The target is PTS sugar transporter subunit IIA.

Target sequence: MIPILVITHGESASKLVETAEMITGKQDECQTVKFVMGESLDKLKDDIVDHINKFENTSDMLCLADLKGGTPFNVLVELTKKYPKMDIITGVNVPMLMETFIQRTIGISKENLIRKAIDAGHKGIYRYEHVLSKKDDEEF

Starting nanobody (VHH), numbered sequentially along the chain: QVQLQESGGGLVQAGGSLRLSCAVSGITSSMYLVYWYRQAPGKQRELVAIIVTEDYTVYADSAKGRFTISRDNTKNTVYLQMDNLKPEDTAVYYCNARANREEYWGQGTQVTVSS

The structures and the effect of every swap are computed predictions rather than measurements.

Round 1 makes the swap E102D in the binder's CDR3, and predicted affinity stays about the same. Glutamate only grazes the target's G25, and so does aspartate. The side chain gets shorter but keeps its negative charge, and there seems to be little contact here to gain or lose. The starting design remains the best design so far.

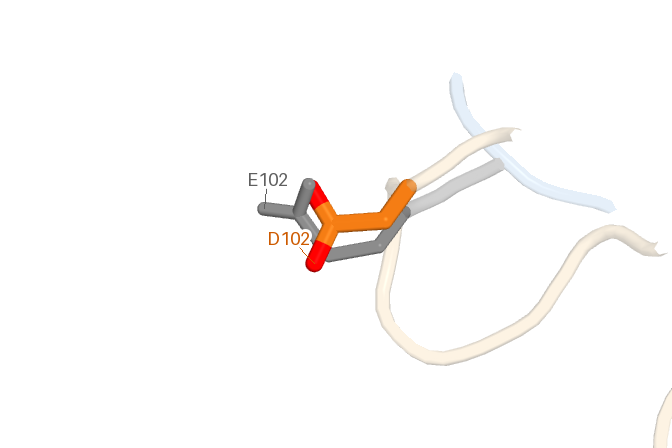
E102D, with the old side chain in gray and the new one in orange; target residues are blue in close-ups, but none is near enough to be drawn here. Here and below, any dashes link polar atoms that lie close in one sampled model; a bond that most other predictions lack is treated as absent in the text.

Round 2 tries V58Y+N100R+R101E, which is expected to reduce affinity sharply. Before the swaps, V58 in CDR2 rests against the target's I106. In CDR3, N100 and R101 form backbone-to-backbone hydrogen bonds with the target's M22 and E21 respectively, and R101 also makes a salt bridge to E21. The variant cannot be placed reliably on the target, so its contacts are unknown. Putting a glutamate opposite E21 could turn attraction into repulsion, but any of the three swaps may contribute. None is kept.

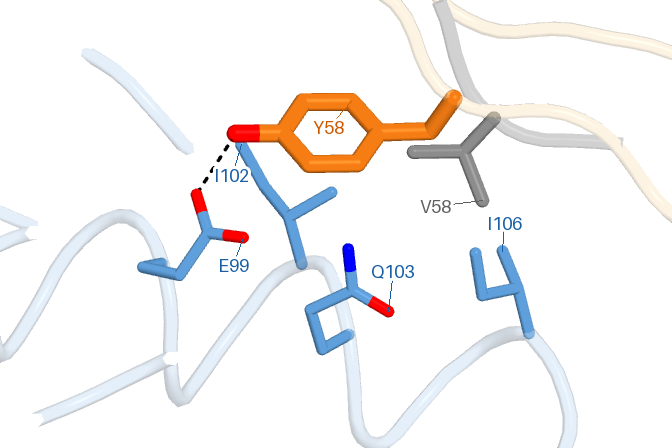
V58Y, shown with the target's E99, I102, Q103 and I106.

In round 3 the swaps are Y56I+V58G+R101A, and a large drop in affinity is again expected. In the starting design, CDR2 residue Y56 hydrogen bonds to the target's E99 and lies against its I102. There is no dependable bound structure for the variant, so only chemistry can suggest why: isoleucine has no hydroxyl for the target's E99, glycine no side chain for I106, and alanine no charge for E21. The starting design stays.

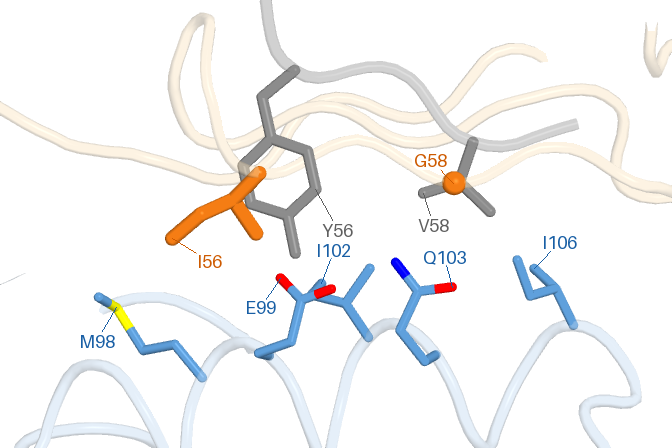
Y56I+V58G, with target residues M98, E99, I102, Q103 and I106.

Round 4 combines V58L+E102D+E103Q and is expected to enhance affinity. In CDR2, the longer leucine keeps valine's contact with the target's I106 and also reaches its Q103. In the binder's CDR3, D102 merely brushes the target's G25 and K26, and position 103 makes no lasting contact before or after.

The neighbors adjust too. Binder Y56 gains a hydrogen bond to target Q103 and loses its packing on target I102, which binder V52 now contacts, while binder R101 settles against target M22. V58L looks like the main contributor, although it is not tested alone. All three swaps enter the best design so far.

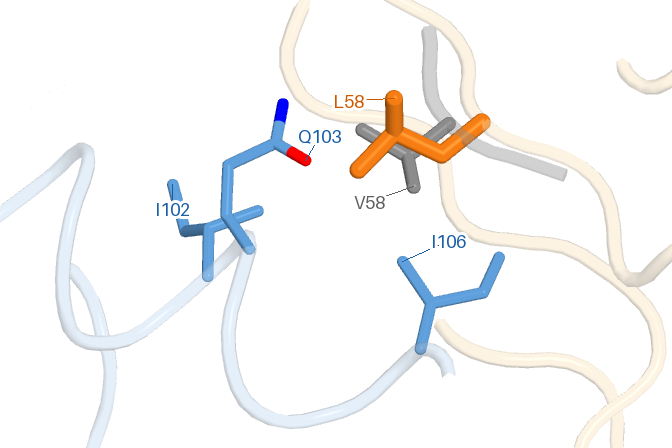
V58L beside the target's I102, Q103 and I106.

Round 5 changes the same CDR2 position with L58K, and expected affinity falls steeply. Leucine lies against the target's Q103 and I106, whereas the lysine variant has no trustworthy placement. A likely reason is that a charged group is costly to hold against the hydrophobic side chain of I106. L58 is retained.

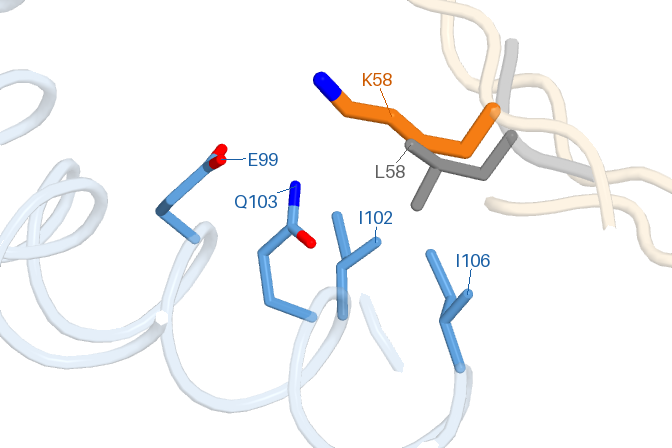
L58K, with E99, I102, Q103 and I106 of the target.

Round 6 introduces Y56N+Y59F in CDR2, a pair expected to reduce affinity. Y56 hydrogen bonds to the target's E99 and Q103 and packs against E99. Asparagine can also form hydrogen bonds, but it holds no steady contact here, presumably because it is too short. Binder position 59 only skims the target's I106 with either ring, which points to Y56N as the more likely cause. Both swaps are dropped.

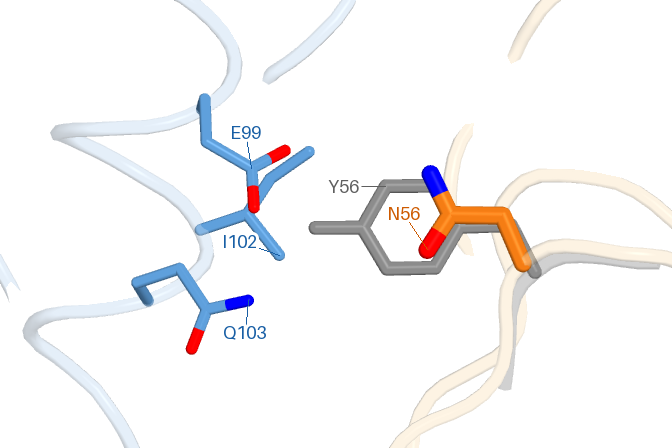
Y56N and the target's E99, I102 and Q103.

With Y35L+D55T, round 7 is expected to enhance affinity. In CDR1, Y35 presses against the target's T105, while the smaller leucine hardly reaches it, and the binder's I50 now packs there. Position 55 in CDR2 has no stable target contact as either aspartate or threonine. Removing the bulky ring may let the surfaces fit better around the target's T105, but the contacts do not settle which swap matters. Both are carried forward.

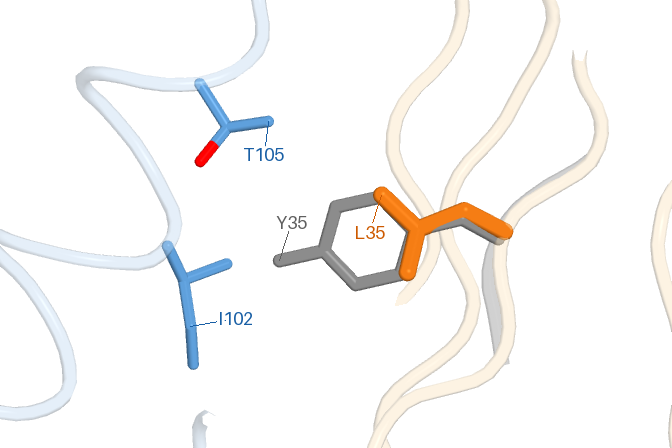
Y35L, shown with target residues I102 and T105.

Round 8 tests Y56R+A99H, and predicted affinity goes down. In CDR2, arginine forms a salt bridge with the target's E99, replacing tyrosine's packing on E99 and its hydrogen bonds to E99 and Q103. In the binder's CDR3, A99 lightly touches the target's E21, M22, I23 and G25, whereas histidine grazes only M22, and binder R98 comes to rest on target T24. Charge pairing may be a poor substitute for the tyrosine's fit, though the larger histidine could also be responsible. The round 7 design stands.

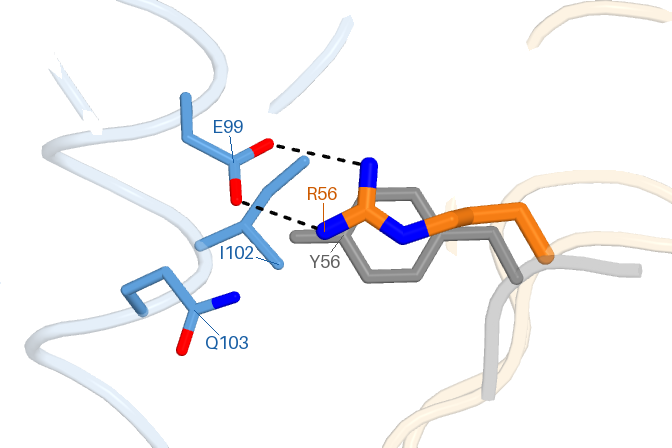
Y56R alongside the target's E99, I102 and Q103.

Round 9 pairs Y32L+D102L, which is expected to reduce affinity greatly. In CDR1, position 32 loses its faint contact with the target's I23. In CDR3, leucine skims the target's G25 and K26 just as aspartate does. Binder R98 gains packing on target T24, but binder L33 loses its packing on target I102. The direct changes look too small to explain so large a drop; one possibility is that Y32 helps hold CDR1 in shape. Neither swap is kept.

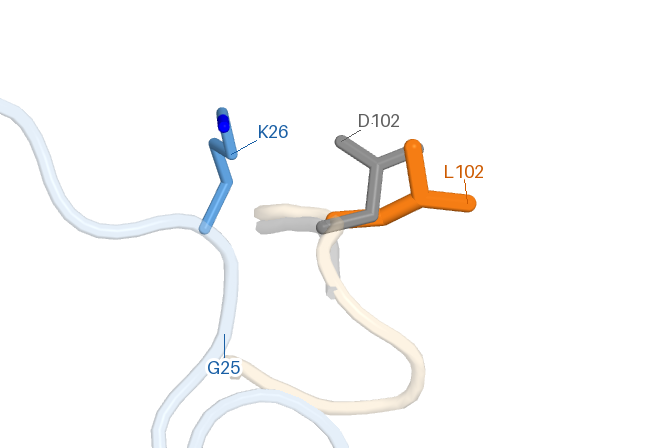
D102L, with the target's G25 and K26.

Round 10 makes the single swap V52F in CDR2, and affinity is expected to rise. Valine contacts only the target's I102. Phenylalanine keeps that contact and extends to the target's I23 and M98, spanning hydrophobic residues from two helical stretches. The larger ring probably covers nonpolar surface that valine cannot reach. Because nothing else is swapped, the gain belongs to V52F, which joins the best design so far.

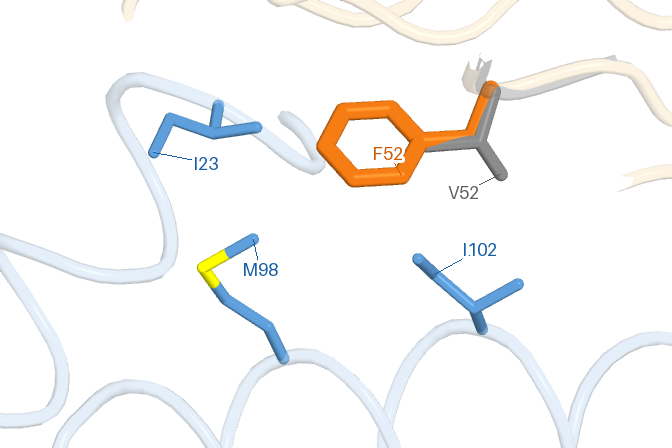
V52F, with target residues I23, M98 and I102.

Round 11 brings Y59F+D102T, and expected affinity is essentially unchanged. Position 59 in CDR2 still only brushes the target's I106, and position 102 in CDR3 still only brushes its G25 and K26. Neither the tyrosine hydroxyl nor the aspartate charge appears important, which supports reading round 6 as mainly the effect of Y56N. The round 10 design is kept.

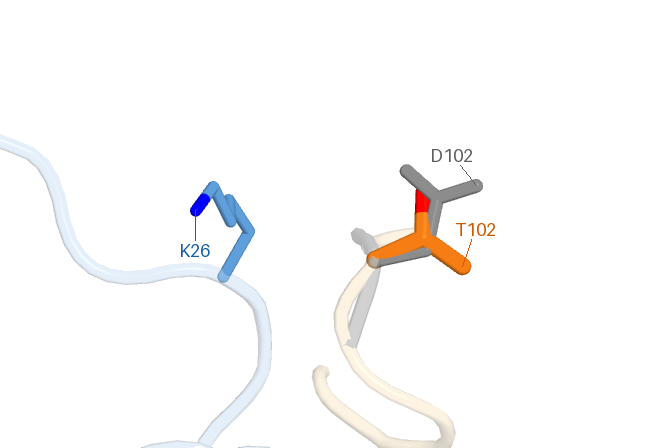
D102T, shown with the target's K26.

In round 12, CDR3 receives R101Q+D102H, which is expected to reduce affinity. R101 lies along the target's E18, E21 and M22 and forms a salt bridge with E21, although it is also near the positive K26. Glutamine keeps the backbone hydrogen bond to E21 and the packing on E21 and M22. It exchanges packing on E18 for a hydrogen bond to that residue's backbone, and loses the salt bridge. Binder H102 stays as peripheral as aspartate, so the loss of arginine is the likelier cause. The pair is set aside.

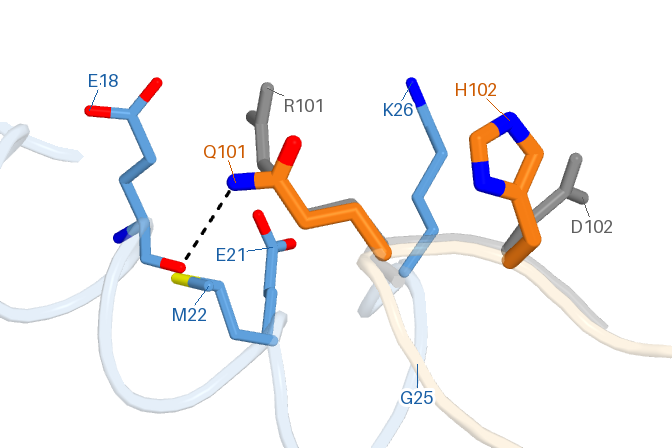
R101Q+D102H, with the target's E18, E21, M22, G25 and K26.

Round 13 tries Y56L alone in CDR2, and much weaker binding is predicted. In the best design so far, tyrosine hydrogen bonds to the target's E99 and Q103 and packs against E99 and I102. Leucine makes neither hydrogen bond and only glances off E99 and I102, while binder I50 loses its packing on target I106. Taken with the asparagine and arginine variants, this suggests that the site favors a long, flat side chain with a polar tip. Y56 stays.

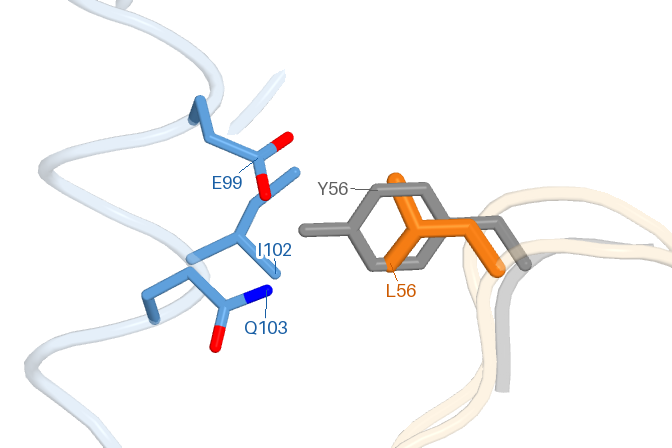
Y56L and target residues E99, I102 and Q103.

Round 14 puts R98P into CDR3, with an expected reduction in affinity. Arginine makes only light contact with the target's I23, T24, G25 and T105. Proline packs more firmly on T24, but binder I50 loses its packing on target T105 and I106, and binder F52 on target I102. Proline restricts the backbone, which may shift the way the nanobody sits, so that a local gain costs contacts elsewhere. R98 is retained.

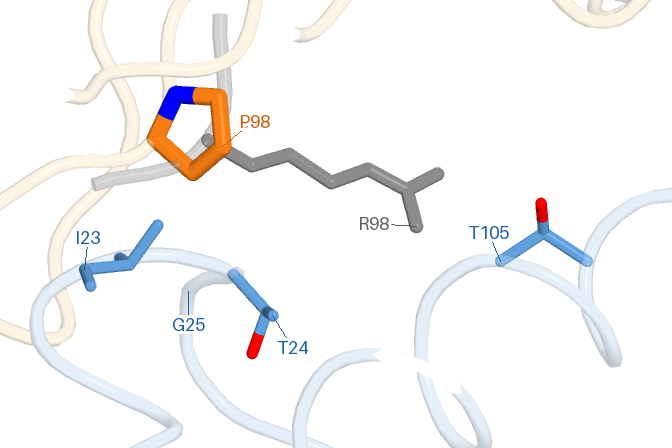
R98P, with the target's I23, T24, G25 and T105.

Round 15 applies L58T+Y59K+N100L and is expected to reduce affinity by a wide margin. In CDR2, threonine keeps leucine's contact with the target's I106 but not with its Q103, and K59 grazes I106 as tyrosine does. In CDR3, L100 preserves the backbone hydrogen bond to the target's M22. Binder F52 also loses its packing on target I102. Thinner hydrophobic packing may account for part of the drop, but the swaps cannot be separated, and all are discarded.

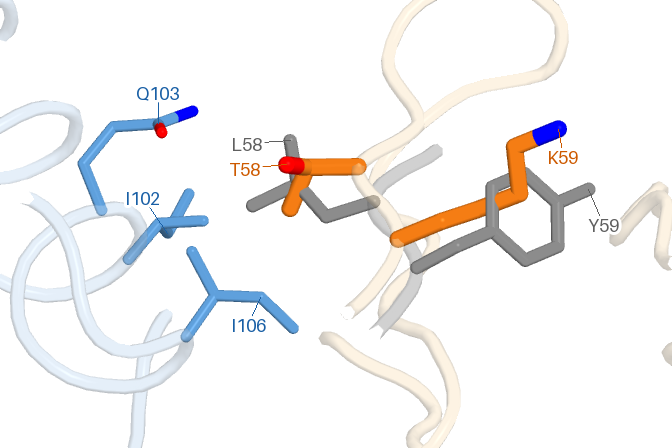
L58T+Y59K, shown with the target's I102, Q103 and I106.

Round 16 makes the CDR3 swap R101M, and affinity is expected to decline. Methionine reproduces arginine's packing on the target's E18, E21 and M22, along with the backbone hydrogen bond to E21. What disappears is the positive charge, and with it both the salt bridge to E21 and any repulsion from the target's K26. This single swap suggests that the attraction outweighs the repulsion, in agreement with round 12. R101 stays.

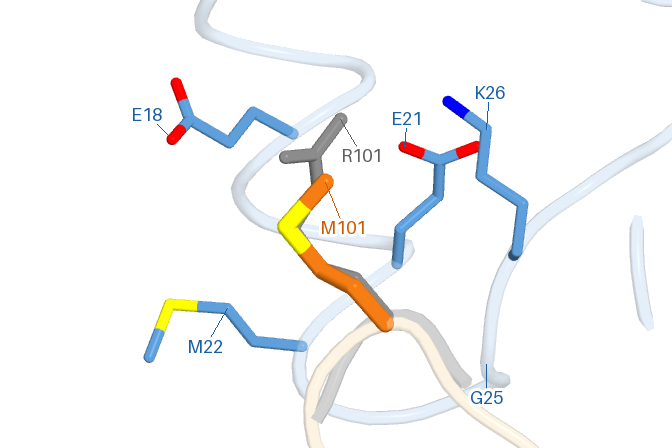
R101M, with target residues E18, E21, M22, G25 and K26.

Round 17 tests R98L+D102Q in CDR3, and a severe loss of affinity is expected. Beforehand, R98 lightly touches the target's I23, T24, G25 and T105, and D102 its G25 and K26. The variant yields no reliable complex, and those faint contacts do not explain why. Since binder position 102 tolerates glutamate, aspartate and threonine, R98L is the stronger suspect, perhaps through an effect on loop shape. Neither swap is adopted.

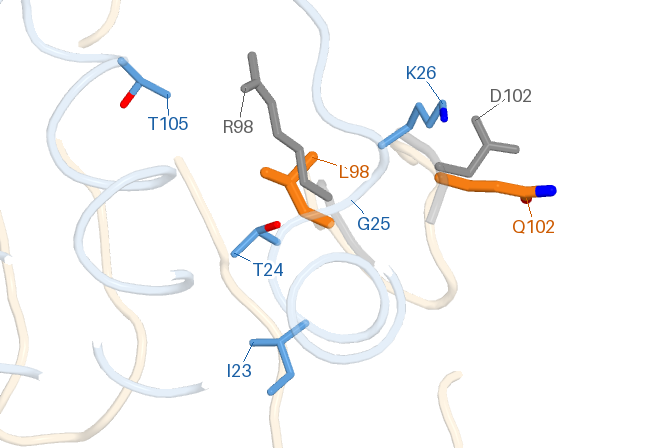
R98L+D102Q, with the target's I23, T24, G25, K26 and T105.

The best design overall is the one from round 10. It carries Y35L+V52F+D55T+V58L+E102D+E103Q, has a confidently modelled interface, and is predicted to bind far more strongly than the starting nanobody.

Final sequence: QVQLQESGGGLVQAGGSLRLSCAVSGITSSMYLVLWYRQAPGKQRELVAIIFTETYTLYADSAKGRFTISRDNTKNTVYLQMDNLKPEDTAVYYCNARANRDQYWGQGTQVTVSS

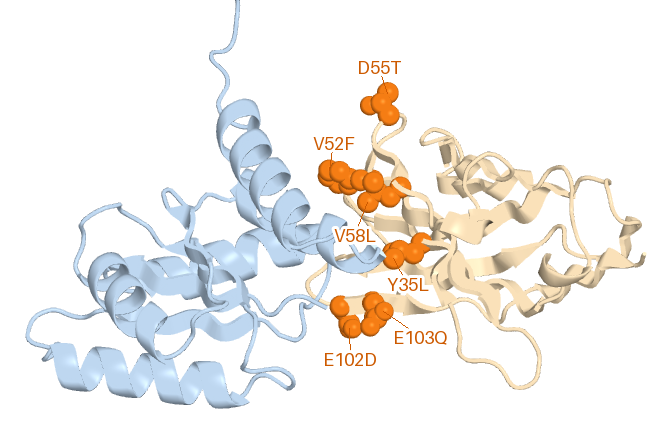
The whole final complex, with the target in pale blue, the binder in pale orange and the side chains that differ from the start as orange spheres.

The predictions favor a binder that covers the target's hydrophobic helical surface at I23, M98, I102 and I106. Much of this falls to CDR2, with a large aromatic residue at binder position 52 and leucine at 58. Binder L33 adds packing on target T24 and I102, and binder L47 and I50 on target T105 and I106. Leucine at binder position 35 and threonine at 55 are favored as a pair.

Around that surface, the predictions favor tyrosine at binder position 56, where it both packs and hydrogen bonds, reaching the target's E99 and Q103. They also favor arginine at 101 for a salt bridge with the target's E21, with the backbone of binder residues 100 and 101 bonded to that of the target's M22 and E21.

The changes to avoid, by these predictions, are replacing the binder's Y56, removing the charge at 101, and putting lysine at 58 or proline at 98. Small residues at 58 and leucine at 32 or 98 are also suspect, though they appear only alongside other swaps. Binder positions 59 and 102 sit at the rim, where phenylalanine at 59 and an acidic or small polar residue at 102 are expected to make little difference.